# Side-chain choices in a minibinder for a bacterial CYTH domain protein

The target is a CYTH domain-containing protein from bacteria.

Target sequence: MEIEKKFTIKTLPDKLEQYNKKKIEQGYLSTNPIVRIRKSNEDYILTYKSKFGLPEQAGKDLCVNNEVELPLTKEAYEHLREKVDNNLIRKTRYLIPLESNLTAELDIFEGRLKGLFFAEVEFTDEESAKDFNKPDWFDEDVSADKRYGNSYLSKIESLDELR

Starting minibinder sequence: MKELIRVISKVESVKGRYKNPDAKKYAQLAIDAGEKHKAAVGNLGEMQDQIFKVNMVMIDLIEFKLTNPEAAELEKIGNELLKAMHKLKRASQ

Predicted complex (target, then binder):
């Protein structure tokens, strides 16, 4: 089960080069439920995400899903890549330590989405998500705004839809 | 508004000292976006467009700053510019 918050970014952190990073390409075979393929550095991953069978999320600014990840071979990824429904997303993800053993996953988008930054934070439980104090370089909590979902971002041709 | 004007002037000042043509280009792009952001008060969509343009400059500076001290200076001022642009946009809502 995945519990996360998502934030827009007002400034870039200093010394990004000091953090671990992942070069990500991804695309969607289905967006409801989500069936996603991803290349993360040299790891090829199939992901299933759905809300099927989960309790109602009323009154929460959280994203909670059933999630299953399975490995792909490089050949399978390349085959499925040609079958995605919408645009591929390319981004670089920086892994930035925060307080309380949390990590900010700062995504810096590339290509047609260049200029978009946002960060995701994963939580072990709903209480730690509720108690989260964002760092100064985070801007707005957009966890409930579907326009900042990667499946939506795969469908748009430019950042005009985020204006 | 005063904060954004001050930071734009700071970018103009450092650009005047820069010798590297790419550092000059990035500084000018940031100045142009800052000025258009200032002129776009009342149009939140246009203000957001100018923030995206400064973000594009900041992305290119991530690596450029590692080998060029003018780019490193510009990156720090670029974050000041972004902070001021976000503040003005928020105040305009």
């Amino acid at each position: 089960m995945e519990i996360e918050k998502k934030f827009t970014i007002k400034t870039l952190p200093d010394k990004l080069e000091q953090y671990n990073k992942k070069k990500i390409e991804q695309g969607y075979l289905s967006t409801n439920p989500i069936v996603r393929i991803r290349k993360s550095n040299e790891d090829y991953i199939l992901t299933y995400k759905s809300k099927f069978g989960l309790p109602e999320q009323a009154g929460k600014d959280l994203c909670v899903n059933n999630e299953v990840e399975l490995p792909l071979t490089k050949e399978a990824y390349e085959h499925l890549r040609e079958k995605v429904d919408n645009n591929l997303i390319r981004k670089t993800r920086y892994l930035i330590p925060l307080e309380s053993n949390l990590t900010a996953e700062l995504d810096i988008f590339e290509g047609r989405l260049k200029g978009l930054f946002f960060a995701e934070v994963e939580f072990t439980d709903e209480e730690s998500a509720k108690d989260f104090n964002k760092p100064d370089w985070f801007d707005e909590d957009v966890s409930a705004d579907k326009r900042y979902g990667n499946s939506y971002l795969s469908k748009i041709e430019s950042l005009d839809e985020l204006r | 508004m005063k904060e954004l004007i001050r930071v734009i002037s700071k970018v103009e000042s450092v650009k005047g000292r820069y010798k590297n043509p790419d550092a000059k280009k990035y500084a000018q792009l940031a100045i142009d976006a800052g000025e258009k952001h200032k002129a776009a008060v009342g149009n939140l969509g246009e203000m957001q467009d100018q923030i995206f343009k400064v973000n594009m400059v900041m992305i290119d500076l991530i690596e450029f700053k590692l080998t060029n001290p003018e780019a490193a200076e510009l990156e720090k001022i670029g974050n000041e510019l972004l902070k001021a642009m976000h503040k003005l946009k928020r105040a305009s809502q």

All structures here are computed models, so every effect on binding is a prediction rather than a measurement.

## 1. Candidate K65H

Lys65, on helix 3 of the binder, forms a salt bridge with the target's Glu17. With histidine in its place, the candidate is a far poorer predicted binder than the starting design, which remains the current lead. The model cannot place it reliably on the target, so its contacts are unknown. Histidine is shorter than lysine and mostly uncharged at neutral pH, which probably makes it a poor partner for the glutamate.

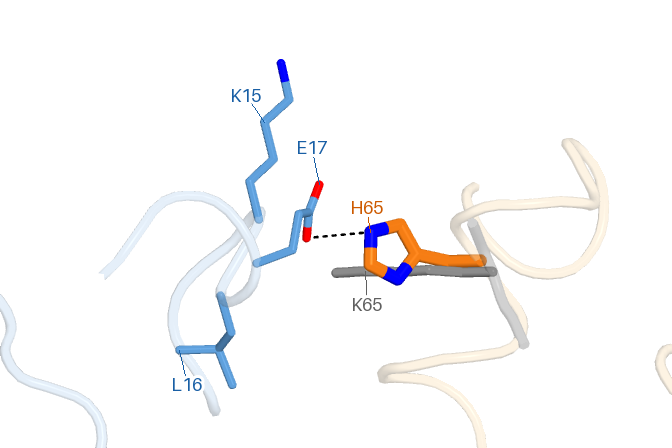
K65H, with the old side chain in gray, the new one in orange, and target residues Lys15, Leu16 and Glu17 in blue. Throughout, dashed lines are the polar contacts of just the one model drawn; the discussion ignores those that don't recur across predictions.

## 2. Candidate L82V

On helix 4, the binder's Leu82 only grazes target Lys10. Shortening it to valine is computed to be strongly unfavorable. Valine grazes the same lysine, while elsewhere binder Ile62 loses target Leu12 and binder Ile59 gains target Gly115. These shifts do not readily explain so large an effect. Valine is less suited to helices than leucine, so the cost may lie in the binder's own structure.

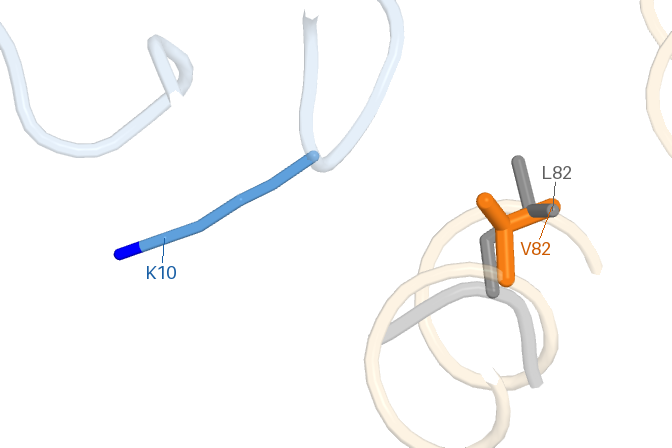
L82V beside the target's Lys10.

## 3. Candidate H86D

This mutation puts aspartate in place of the binder's His86, a helix 4 residue that rests against target Lys10. The candidate is expected to be a much weaker binder than the current lead. Asp86 gives up the packing against the lysine and sits close to target Asp139. Repulsion between the two carboxylates probably adds to the cost of losing the ring.

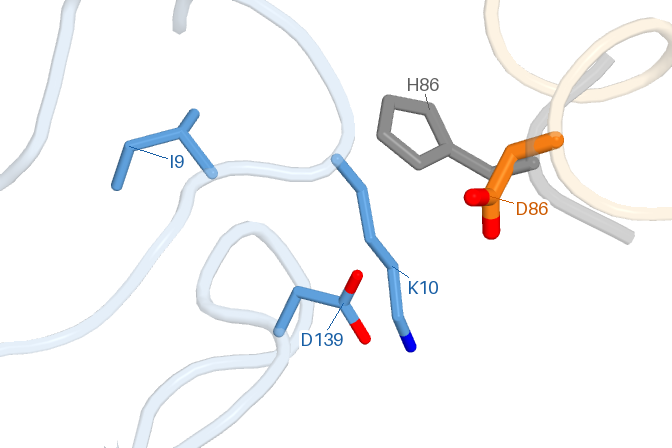
H86D with target residues Ile9, Lys10 and Asp139.

## 4. Candidate K65D

Binder Lys65, the salt-bridge partner of target Glu17, now becomes aspartate. The mutation is computed to be highly unfavorable, and no trustworthy bound arrangement emerges. Reversing the charge would put one acid opposite another. Together with K65H, this suggests that the positive charge matters here, perhaps along with lysine's reach.

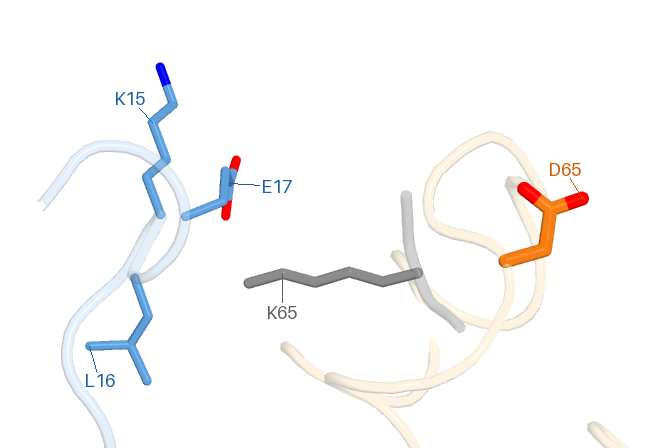
K65D overlaid on the current lead's pose, near target Lys15, Leu16 and Glu17.

## 5. Candidate D60H

Asp60 on binder helix 3 pairs with the target's Lys114, and this candidate exchanges it for histidine. The result is a much poorer predicted binder, whose position on the target is too uncertain to read contacts from. The likely cause is the missing negative charge, since histidine cannot form a salt bridge with lysine.

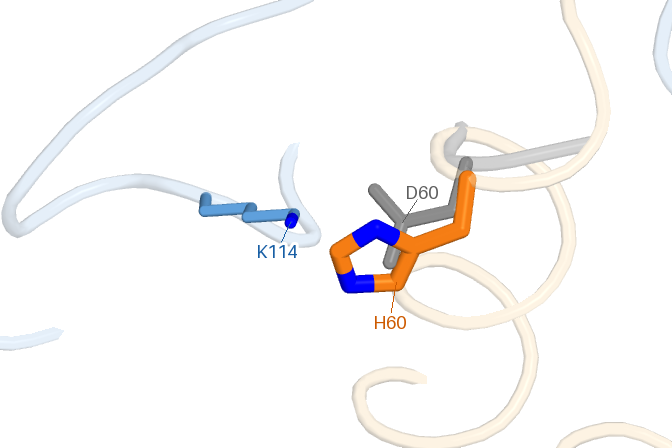
D60H superimposed on the current lead's pose, with target Lys114.

## 6. Candidate F52N

The ring of Phe52, on binder helix 3, lies against target Leu159. Changing it to asparagine is computed to be unfavorable, though less severely than the preceding mutations. Asn52 makes only glancing contact with the target's Gly115 and Leu159. A small polar amide probably cannot cover this hydrophobic surface as a phenyl ring does.

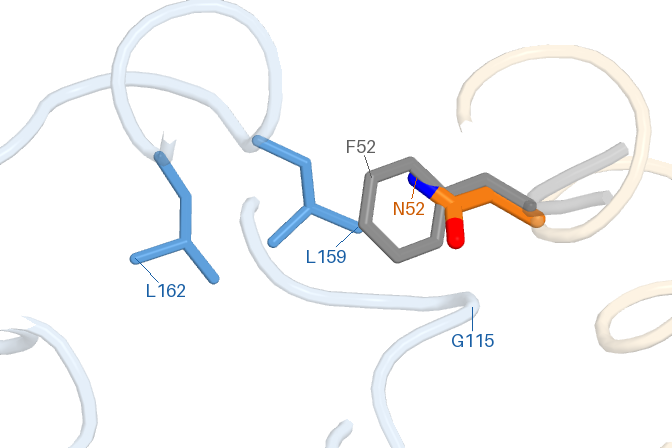
F52N among target residues Gly115, Leu159 and Leu162.

## 7. Candidate K83R

Lys83 on binder helix 4 makes a salt bridge with target Asp136. With arginine there, the candidate is a better predicted binder and becomes the current lead, so K83R is carried forward.

In this model, Arg83 lies against target Thr11 instead of bridging to Asp136. Elsewhere, binder Ile62 loses its contact with target Leu12, and binder Glu75 is no longer close to the like-charged target Asp14. Arginine keeps the positive charge and offers a broad, flat guanidinium group for packing. That may account for the gain, although relief of the acid pairing could contribute.

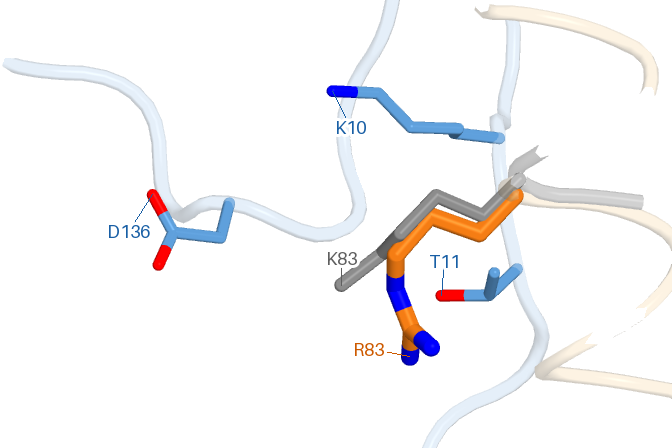
K83R with the target's Lys10, Thr11 and Asp136.

## 8. Candidate L82Y

In the current lead, binder Leu82 brushes target Lys10 and Thr11. Enlarge it to tyrosine, and the design is expected to be a far weaker binder. The model finds no dependable placement for it. Both the smaller valine and the bulkier tyrosine fare badly, which suggests that leucine's particular shape supports the interface despite its scant contact with the target.

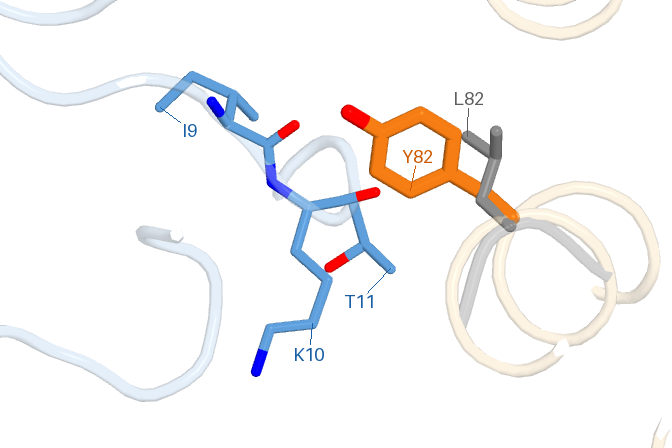
L82Y laid onto the current lead's pose, beside target Ile9, Lys10 and Thr11.

## 9. Candidate N79F

Asn79 on binder helix 4 touches target Thr11 and hydrogen-bonds to the backbone of target Leu12. Substituting phenylalanine is computed to be very unfavorable. The ring contacts both residues but cannot make the hydrogen bond. Binder Ile59 gains target Gly115, while binder Gln48 and His86 lose their packing against target Arg163 and Lys10, respectively. Extra hydrophobic surface apparently does not make up for a well-placed polar anchor.

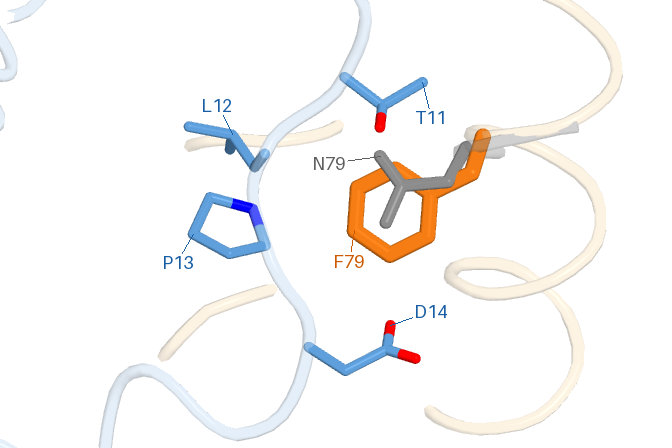
N79F along target residues Thr11, Leu12, Pro13 and Asp14.

## 10. Candidate F52L

Binder Phe52, which contacts both Leu159 and Leu162 of the target in the current lead, becomes leucine. This candidate is a poorer predicted binder. Leu52 reaches only Leu159, and binder Gly45 and Gln48 lose their contacts with target Arg163, although binder Ile62 regains target Leu12. Taken with F52N, the result suggests that hydrophobicity alone is insufficient and that the size of the ring counts.

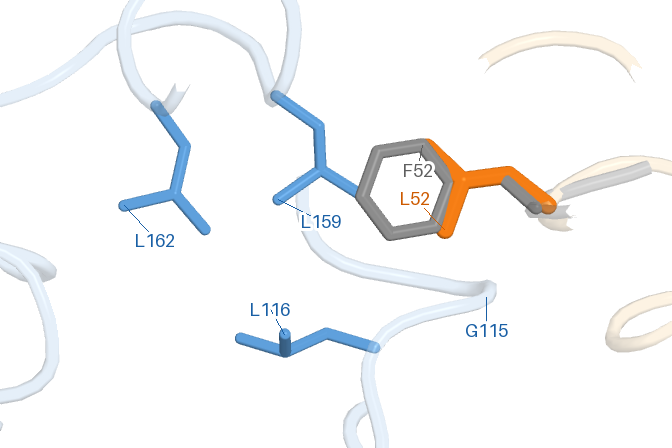
F52L with target Gly115, Leu116, Leu159 and Leu162.

## 11. Candidate H86Q

Here glutamine replaces binder His86, the ring that leans on target Lys10. The candidate is expected to be a much weaker binder. Gln86 keeps the lysine contact and even adds a hydrogen bond to the backbone of target Ile9, while binder Gln48 loses target Arg163. The contacts do not explain the size of the drop. Since neutral glutamine and acidic aspartate both do badly, the imidazole ring itself may be what fits.

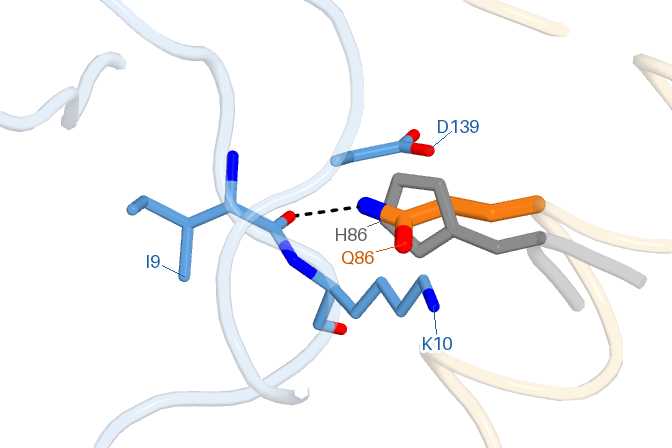
H86Q near the target's Ile9, Lys10 and Asp139.

## 12. Candidate Q48E

Gln48 on binder helix 3 sits against target Arg163. Mutation to glutamate, which has nearly the same shape but a negative charge, is computed to be strongly unfavorable. Glu48 forms no salt bridge with the arginine and keeps no consistent target contact at all. One possibility is that another acid is poorly tolerated so near the binder's own Glu46 and Asp49.

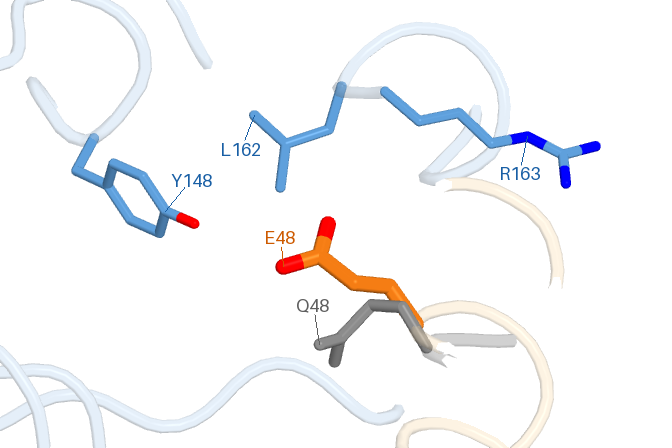
Q48E with target residues Tyr148, Leu162 and Arg163.

## 13. Candidate E75F

Glu75 on binder helix 4 has no lasting contact with the target in the current lead. Replacing it with phenylalanine gives a design that is expected to be a stronger binder, and the current lead now carries E75F/K83R.

Phe75 settles against target Leu12 and Asp14. Hydrogen bonds also appear elsewhere, from binder Lys65 to the backbone of target Asp14 and from binder His86 to target Asp139. The mutation probably helps by removing a negative charge from an acidic neighborhood and supplying a ring that can cover the leucine.

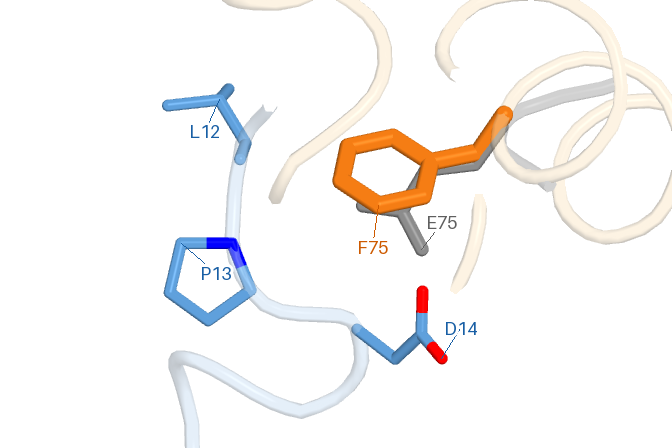
E75F beside target Leu12, Pro13 and Asp14.

## 14. Candidate D49S

Asp49 on binder helix 3 lies against target Arg163 and forms a salt bridge with it, but is also near the target's negatively charged Asp160. A change to serine is computed to be roughly neutral and is not kept. Ser49 still touches the arginine and now hydrogen-bonds to it. Losing an attraction and a repulsion together may leave the balance about even.

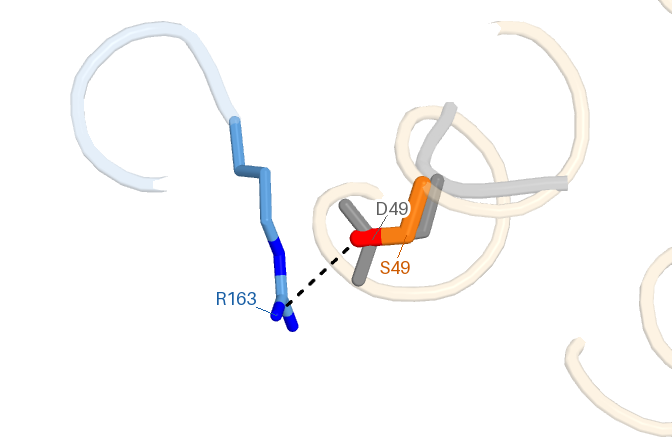
D49S next to the target's Arg163.

## 15. Candidate K87D

The binder's Lys87, on helix 4, has no regular partner on the target. Reversing its charge with aspartate leaves predicted binding about the same, and the current lead stands. Asp87 just reaches target Lys10, and binder His86 gains a hydrogen bond to the backbone of target Ile9. The position seems too peripheral for its charge to matter much.

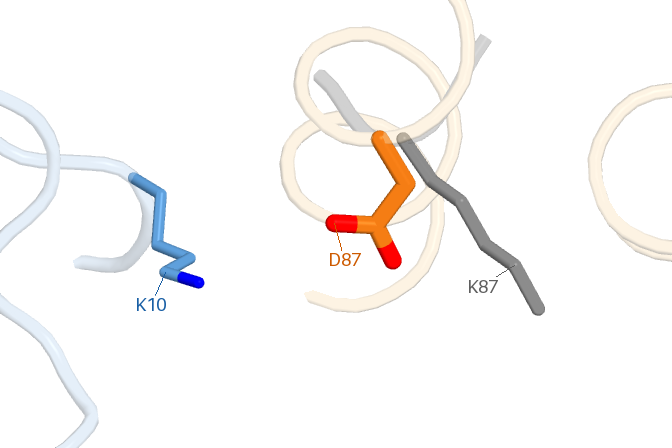
K87D with target Lys10.

## 16. Candidate E46M

Methionine replaces Glu46, a residue on binder helix 3 that only skims target Arg163. The candidate is a comparable predicted binder, so the current lead keeps its glutamate. Met46 makes the same marginal contact, and probably neither side chain contributes much to the interface.

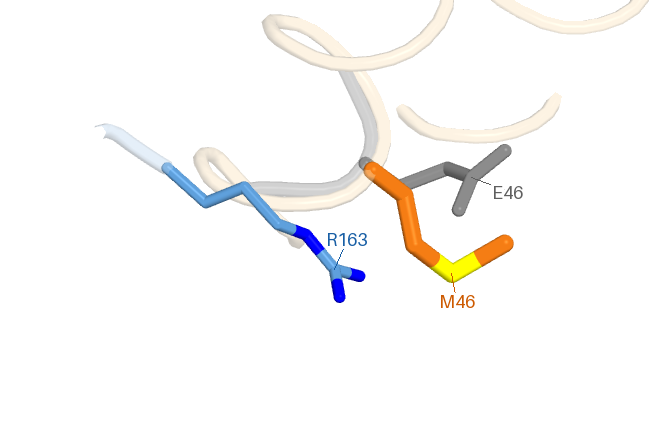
E46M near target Arg163.

## 17. Candidate N55E

Asn55 on binder helix 3 nestles against target Gly115 and Phe117 and hydrogen-bonds to the glycine's backbone. With glutamate here, the design is a far poorer predicted binder. Glu55 touches both residues but loses the hydrogen bond. Binder Ile59 also gains target Gly115, and binder Gln48 loses target Arg163. The likely problem is a longer, charged side chain that cannot donate a hydrogen bond, placed next to a hydrophobic ring.

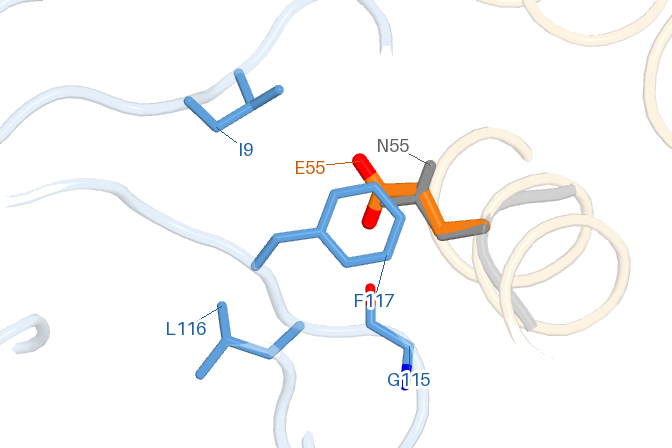
N55E among the target's Ile9, Gly115, Leu116 and Phe117.

## The best design and what the target favors

The best design of the series is E75F/K83R, a far better predicted binder than the start, with a confidently modeled interface.

Final sequence: MKELIRVISKVESVKGRYKNPDAKKYAQLAIDAGEKHKAAVGNLGEMQDQIFKVNMVMIDLIEFKLTNPEAAELFKIGNELLRAMHKLKRASQ

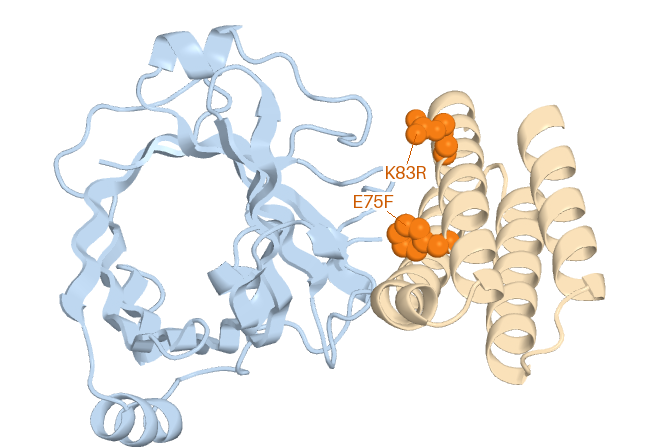
The final complex, with the target in pale blue, the binder in pale orange and the E75F/K83R side chains as orange spheres.

The predictions favor a binder whose helices 3 and 4 cover the target's hydrophobic patches. Phenylalanine suits binder position 52, against target Leu159 and Leu162, and position 75, against target Leu12. In the model, binder Ile59 also covers target Ile108 and Phe117, and binder Ile62 covers target Leu12 and Leu16, though no candidate tests these two positions.

Around that packing, the predictions favor closely matched polar groups. The binder's Asn55 and Asn79 hydrogen-bond to the target backbone, while its Asp60 and Lys65 meet opposite charges on target Lys114 and Glu17. Histidine is preferred at binder position 86, by target Lys10 and Asp139. Arginine is preferred at 83, where in the final model it both touches target Thr11 and forms a salt bridge with target Asp136.

Binder positions 46, 49 and 87 tolerate the mutations tried. The predictions argue against breaking the charge pairs at 60 and 65, trading away the backbone hydrogen bonds, shrinking Phe52, or placing acids at 48, 55 or 86. They also favor keeping leucine at 82, where both a smaller and a larger side chain are costly even though the residue hardly meets the target.